Student: The target is a DUF302 domain-containing protein from Pseudomonadota.

Target sequence: MRNLILAIILTFGGAMSAMADDIIKVNTNKSVQEALDALEAAVGNAGATVFARVDHAAGAEKVGLTIPANQVLIFGNPALGTPAMQIDPRAGLFLPLKVQAYEDETGQVWLAYEDPKETMDELDEVAKSPVIEKMRGALAKLTSVAAE

Starting antibody Fv, with VH and VL each numbered sequentially: VH: DVQLQESGPSLVKPSQTLSLTCSVTGDSITSRKWSWIRKFPGNRLEYMGFVTGIGGTSYNPSLKSRISITRDTSKNQYYLDLNSVTTEDTATYYCANRGSSYWGQGTLVTVSA VL: DIVLTQSPATLSVTPGNSVSLSCRASQSIYALVHWYQQKSHESPRLLIKYADILMSGIPSRFSGSGSGTDFTLSINSVETEDFGMYFCQQVLGDIRTFGGGTKLEIK

Co-folded model of the target and the binder:
């Protein structure tokens, strides 16, 4: 009994979460504010629309709690989103796209997003569509530009 | 404006450690990511690795057992150490920011007996 | 293990003519490619970021295009100062890789 429990604990390092593989991160020397400002500009330059910007740290303050800087930009392009929803209307649950900028416990700032291939994997015909690769490419370029 | 300058030996013997310094002026080294790149005879470029503004590193797997990139924030410098060099490490070595907008002039390091 | 193959290895051109330089990736890198010029005895000079973003101070006769695996650097009306080496670089991963280069020389 004790040896089985200790063996399970000792293999903890080899059981890295698949969720870490589903979230794509790009580090930046920018602050959270600067990173998301740069992302908003990159989204506009790509011809996409910003729908919302969420400041989670400001929201925490409203309820008397504190978290490190943490913001999300919500944006889209109907030229990408509409084809996905034409294939399967449930794609609308995962759109528009979102990118987060957050500060980790070491002070490092990250731009982060979920891989559309993983989030829409259960939508078989969407997952096979070329629109998924277009969304992946857009997210990769926008976050790389913003992180520089 | 940001300027980078490589310094170090121009000649290193096989099996020794190649050590280079990049001096940065016009910006704090904590504000950017900093790279080492080398150019071999025959015009082949190789990205060696980088160090972040807070000291994290990432290295080319082909060099991972031999390379170390470090920094000294009080001197505003970052460094390359390449262990166990051979004549195949003869190259022009560049420091640059990771965004690649600023480069040093390059320094030729020859590895020979 | 992303390999970039540049072609041609050498391109001879008469000043005033236009050229296109090819960079092909072994797998999709989306638009995550940079282009550099390097003249003799100089450091590399960043021309284009992310396939198509022209850097400040680079003449407008330079442009970039492509996505996925096939990328092109175009020089409209080549000038004598443009001769030298041109490199593409993938910037998808932490460790970037360069193509083998194209030498642009006077015909």
């Amino acid at each position: 009994m004790r040896n089985l429990i200790l063996a399970i604990i000792l293999t903890f390092g080899g059981a890295m979460s698949a969720m870490a593989d589903d979230i794509i991160k790009v580090n930046t020397n920018k602050s959270v504010q600067e990173a998301l400002d740069a992302l908003e500009a990159a989204v506009g330059n790509a011809g996409a629309t910003v729908f919302a910007r969420v400041d989670h740290a400001a929201g925490a303050e409203k309820v008397g709690l504190t978290i490190p800087a943490n913001q999300v930009l919500i944006f889209g392009n109907p030229a990408l989103g509409t084809p996905a929803m034409q294939i399967d209307p449930r794609a609308g649950l995962f759109l528009p796209l979102k990118v987060q900028a957050y500060e980790d416990e070491t002070g490092q700032v990250w731009l982060a997003y979920e891989d559309p291939k993983e989030t829409m994997d259960e939508l078989d015909e969407v997952a096979k569509s070329p629109v998924i690769e277009k969304m992946r490419g857009a997210l990769a370029k926008l976050t790389s530009v913003a992180a520089e | 404006d940001v300027q980078l300058q490589e310094s170090g030996p121009s000649l290193v013997k096989p099996s020794q450690t190649l050590s280079l310094t990049c001096s940065v002026t016009g910006d704090s080294i904590t504000s950017r990511k900093w790279s080492w790149i080398r150019k071999f005879p025959g015009n082949r470029l190789e990205y060696m690795g980088f160090v972040t503004g807070i000291g994290g590193t990432s290295y080319n797997p082909s060099l991972k057992s031999r390379i170390s990139i470090t920094r000294d924030t009080s001197k505003n410098q970052y460094y390359l150490d390449l262990n166990s060099v051979t004549t195949e490490d003869t190259a022009t070595y560049y420091c640059a920011n990771r965004g690649s907008s600023y480069w040093g002039q390059g320094t030729l390091v020859t590895v020979s007996a | 293990d992303i390999v970039l193959t540049q072609s041609p290895a050498t391109l001879s051109v008469t000043p005033g003519n236009s050229v296109s330089l090819s960079c092909r990736a072994s797998q999709s890198i989306y638009a995550l490619v940079h282009w550099y010029q390097q003249k003799s005895h100089e450091s590399p000079r960043l021309l284009i970021k992310y396939a198509d973003i022209l850097m400040s101070g680079i003449p407008s006769r330079f442009s970039g295009s492509g996505s996925g695996t096939d990328f092109t650097l175009s020089i409209n009306s080549v000038e004598t100062e443009d001769f030298g080496m041109y490199f593409c670089q993938q910037v998808l991963g932490d460790i970037r890789t360069f193509g083998g280069g194209t030498k642009l020389e006077i015909k």

Tutor: All the structures and binding outcomes we discuss are computed predictions, not measurements.

Student: What is the verdict on the first candidate, VL K49Q/Y50D: tighter, looser, or the same binding?

Tutor: Far looser, by prediction, so the starting design remains the parent. VL K49, a framework residue, forms a salt bridge with target E148. VL Y50 in CDR-L2 lies against target K141, S144, V145 and E148, adding hydrogen bonds. The candidate has no reliable pose. Losing the ring and putting a negative charge near E148 could both hurt, but the mutations' effects cannot be separated.

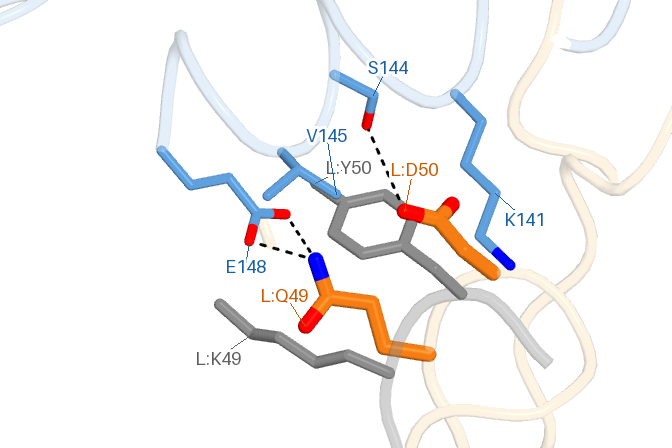
VL K49Q/Y50D beside target K141, S144, V145 and E148, with old side chains gray, new ones orange and target residues blue. Dashes in these pictures mark polar contacts in a single prediction; a bond that most other predictions lack is treated as absent in the text.

Student: Is VL D52A a gain-of-affinity mutation?

Tutor: No, predicted affinity drops sharply, and the parent stays. VL D52 in CDR-L2 pairs its negative charge with target K141. Alanine cannot form that salt bridge, which may be why the antibody no longer docks convincingly.

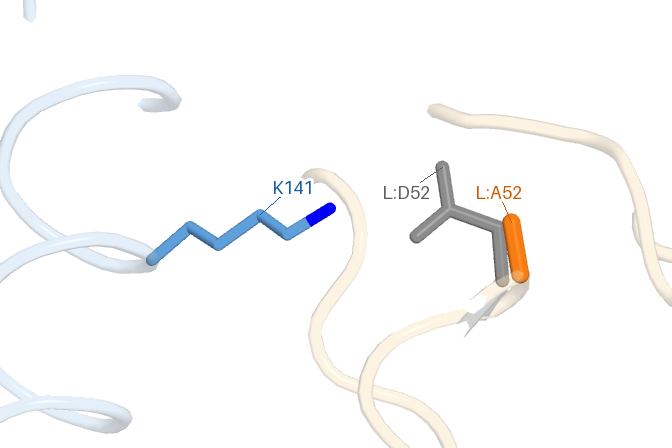
VL D52A near target K141, with the candidate overlaid on the parent's pose.

Student: Would swapping the parent for VH R32A/VL Y30P improve our hit?

Tutor: No, it is a large predicted setback. VH R32 in CDR-H1 hydrogen-bonds through its backbone to target N29, while VL Y30 in CDR-L1 covers target R136, G137 and A140. With both changed, no dependable pose emerges. Proline removes the aromatic surface and may distort the loop, though either mutation could be responsible.

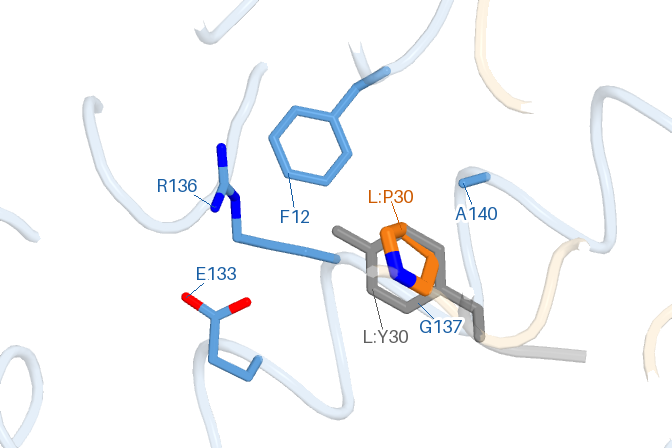
VL Y30P with target residues including E133, R136, G137 and A140.

Student: True or false: VH G99R/VL Y30W and the parent bind about equally?

Tutor: False; the candidate is predicted to bind far worse and is dropped. VH G99 in CDR-H3 only grazes target E148, and VL Y30 rests on the target helix. Arginine might seem a good partner for E148, and tryptophan is still aromatic, yet the antibody's placement becomes uncertain. Both add bulk, so crowding at either site is plausible.

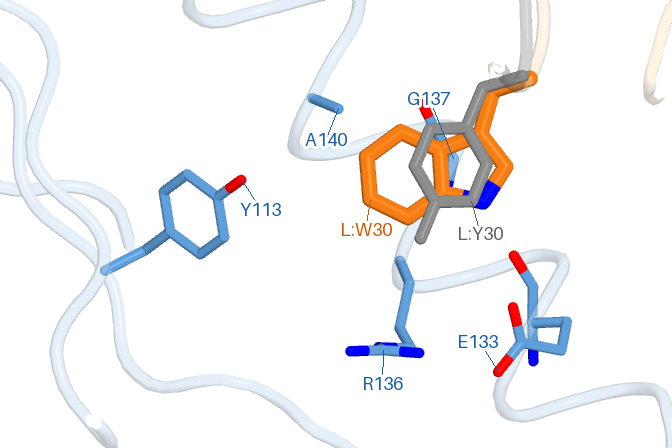
VL Y30W overlaid on the parent's pose, near target E133, R136, G137 and A140.

Student: Does VL D52L make binding tighter, looser, or the same?

Tutor: Much looser in the prediction, so aspartate stays. Leucine cannot pair with target K141, and again there is no trustworthy pose. Since both small alanine and larger leucine fail here, the missing ingredient is probably the negative charge.

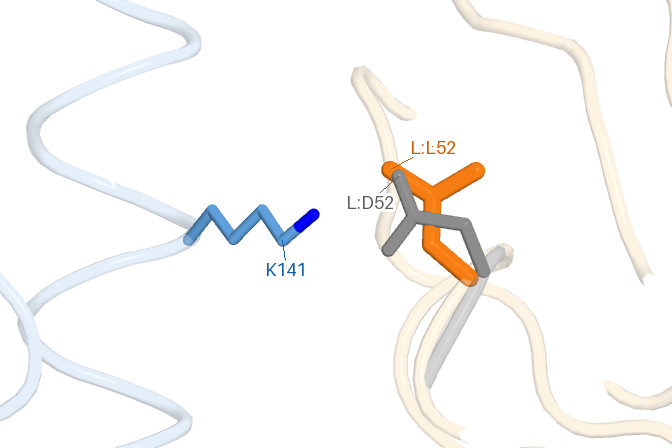
VL D52L overlaid on the parent's pose, beside target K141.

Student: Does VH K33F increase affinity?

Tutor: Yes, predicted affinity improves, and this becomes the parent. The CDR-H1 lysine hydrogen-bonds to target N27, including its backbone. Phenylalanine instead lies along target N27, T28 and N29, a reminder that polar residues also offer surfaces for a flat ring. The pose shifts, adding hydrogen bonds from the VH T30 backbone to target N29 and from VH R98 to target N27. The gain may reflect both the packing and the repositioning.

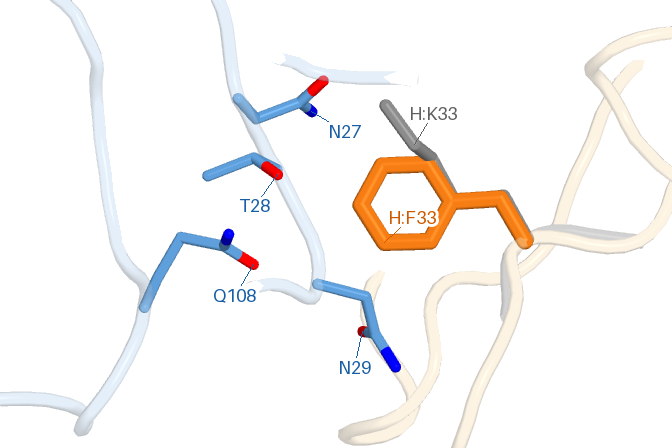
VH K33F with target N27, T28, N29 and Q108.

Student: Would taking VH G53H in place of this parent improve our hit?

Tutor: Yes, it is a predicted improvement and is carried forward. Glycine in CDR-H2 makes a backbone hydrogen bond to target N29, whereas histidine packs against that residue. The VH T30 hydrogen bond to N29 also disappears, so the added side-chain contact seems to outweigh the backbone bonding given up.

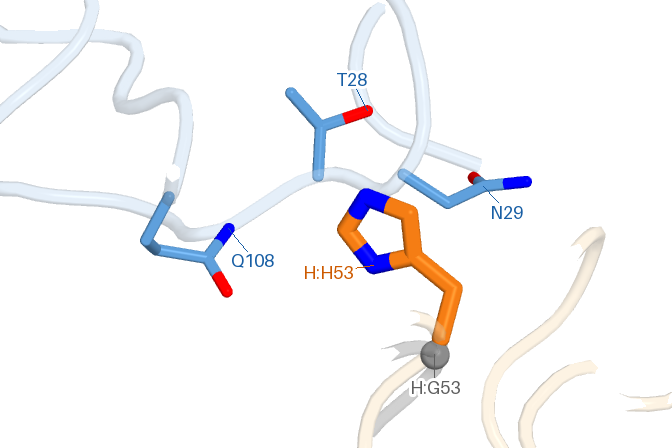
VH G53H with target T28, N29 and Q108.

Student: Suppose I claim that VH G99A/VL L92Y binds about as well as the parent. True or false?

Tutor: False; it is predicted to bind better and becomes the parent. The contacts do not explain why. VH A99 only brushes target E148, as glycine does, and neither residue at VL 92 in CDR-L3 keeps contact with the target. VL Y50 even loses its hydrogen bond to target E148. Neither mutation can be credited alone.

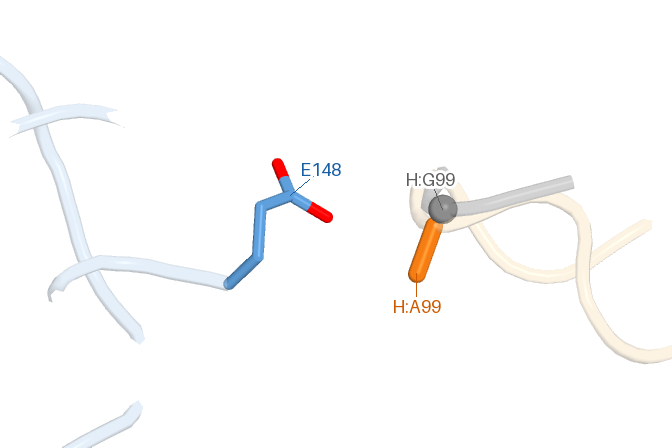
VH G99A beside target E148.

Student: What about VL D94E: tighter, looser, or the same?

Tutor: About the same, as modelled, so the parent is kept. Neither acid at this CDR-L3 position engages the target consistently. Glutamate keeps the charge and adds a little reach, apparently with nothing to use it on.

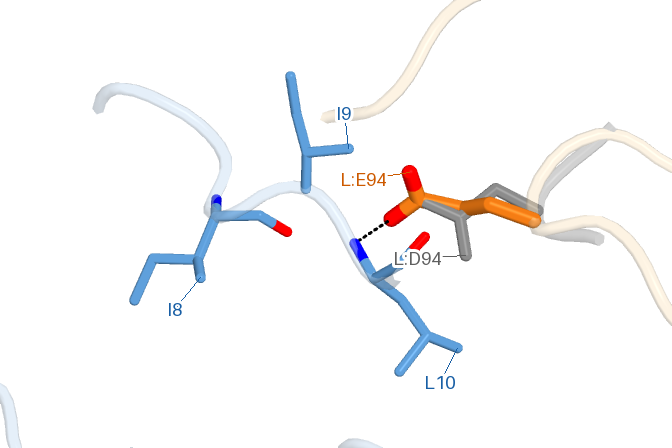
VL D94E near target I8, I9 and L10, with the parent overlaid on the candidate's pose.

Student: Is VH R32L a gain-of-affinity mutation?

Tutor: No, it reduces predicted affinity, and arginine stays. In the current parent, VH R32 has only a marginal contact with target N29, and so does leucine, which leaves the loss unexplained. Arginine might help through its charge or by supporting CDR-H1, but that is conjecture.

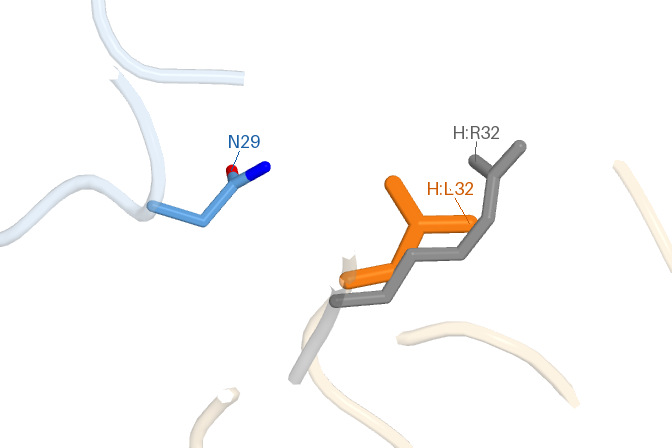
VH R32L beside target N29.

Student: Would replacing the parent with VH H53Y give us a better hit?

Tutor: No, the prediction is a large setback, so histidine stays. Where histidine rests on target N29, tyrosine contacts both T28 and N29 and hydrogen-bonds to the T28 backbone. But the pose shifts: VH F33 loses its packing against target T28 and N29, and VH R98 loses its hydrogen bond to target N27. Histidine beats both glycine and tyrosine, suggesting that a modest ring fills this space while a larger one displaces its neighbours.

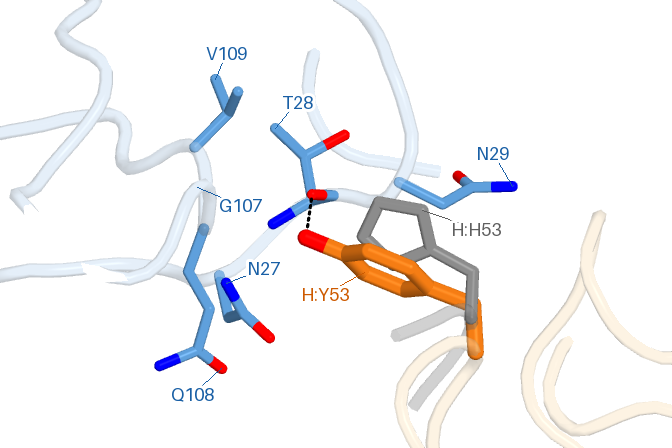
VH H53Y with target N27, T28, N29, G107, Q108 and V109.

Student: VH S100G and the parent bind about equally: true or false?

Tutor: True, their predicted binding is similar, and the parent stands. Neither serine nor glycine at this CDR-H3 position holds a lasting target contact, so removing the small side chain appears to cost little.

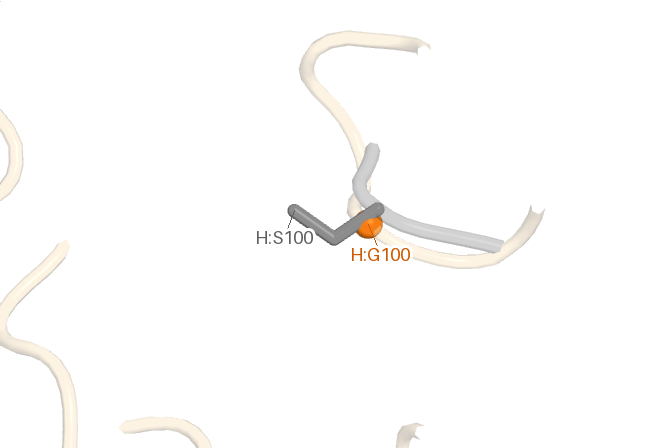
VH S100G, with no target residue near enough to be drawn.

Student: And your verdict on VH R98L/VL Y30R?

Tutor: Far looser predicted binding, so neither mutation is kept. VH R98 in CDR-H3 hydrogen-bonds to target N27 and forms a salt bridge with target E148. VL Y30 covers target R136, G137 and A140, and in this parent also hydrogen-bonds to R136. The candidate cannot be placed with confidence. Leucine cannot make those polar links, and the new arginine may repel target R136, but how much each matters is unknown.

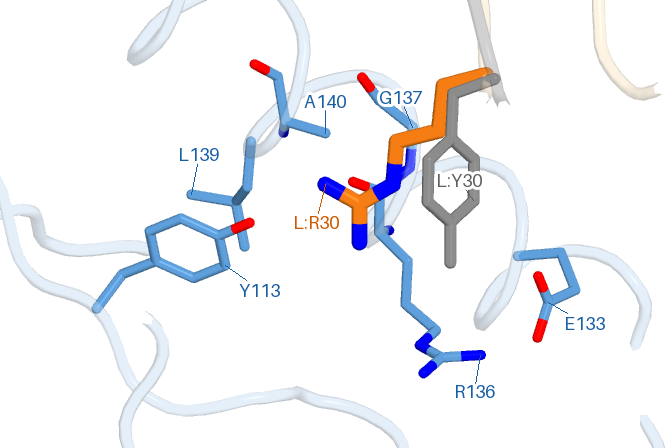
VL Y30R overlaid on the parent's pose, near target E133, R136, G137 and A140.

Student: Does VH I54N raise affinity?

Tutor: No, computed affinity falls steeply, and isoleucine stays. VH I54 in CDR-H2 sits against target G107 and Q108, whereas asparagine scarcely reaches Q108. The two side chains are similar in size, so the branched, nonpolar surface is probably what suits this patch.

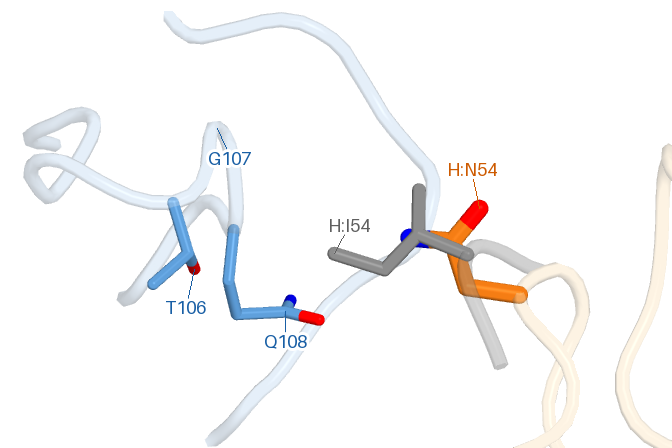
VH I54N with target T106, G107 and Q108.

Student: Would swapping the parent for VH S58D improve our hit?

Tutor: No, it is predicted to be a lateral change, and the parent is retained. Neither serine nor aspartate at this CDR-H2 position makes a persistent target contact, so the added charge seems to have little to act on.

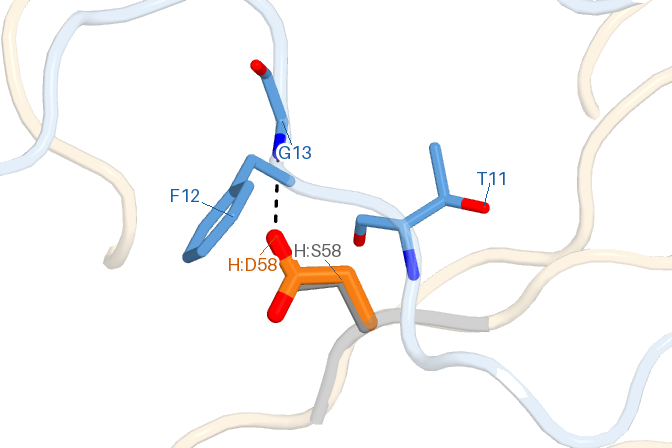
VH S58D near target T11, F12 and G13, with the parent overlaid on the candidate's pose.

Student: Which design is best overall?

Tutor: The one carrying VH K33F/G53H/G99A and VL L92Y. It is predicted to bind far better than the start, with a confidently modelled interface.

Final sequence: VH: DVQLQESGPSLVKPSQTLSLTCSVTGDSITSRFWSWIRKFPGNRLEYMGFVTHIGGTSYNPSLKSRISITRDTSKNQYYLDLNSVTTEDTATYYCANRASSYWGQGTLVTVSA VL: DIVLTQSPATLSVTPGNSVSLSCRASQSIYALVHWYQQKSHESPRLLIKYADILMSGIPSRFSGSGSGTDFTLSINSVETEDFGMYFCQQVYGDIRTFGGGTKLEIK

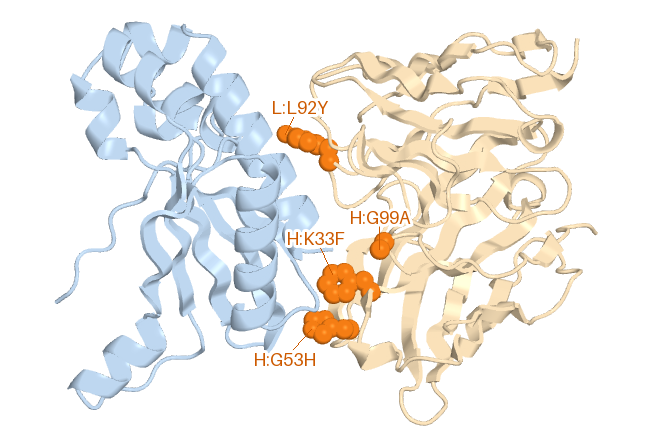
The whole final complex, with the target pale blue, the binder pale orange and side chains that differ from the start as orange spheres.

Student: So what does this target want from a binder?

Tutor: Around target N27 to N29, the predictions favor well-fitted rings: phenylalanine at VH 33 and histidine at VH 53, accompanied by a backbone hydrogen bond from VH S31. Nearby, they favor nonpolar VH I54 against target G107 and Q108.

Along the target helix, the favored design lays VL Y30 over R136, G137 and A140, VL L32 on A140, and VL Y50 over K141, S144 and V145. Opposite charges complete the interface: VL D52 pairs with target K141, and VH R98 and VL R96 with target E148. The case for VL D52 is clearest, since the tyrosines and VH R98 change only in double mutations, and VL L32 and R96 are never varied.

The predictions also favor keeping VH R32 and the VH A99/VL Y92 pair, for reasons the contacts leave open, while the mutations at VL 94, VH 58 and VH 100 make little difference. They argue against removing the charge at VL 52, putting polar asparagine at VH 54, or enlarging VH 53 to tyrosine, which gains local contacts at its neighbours' expense.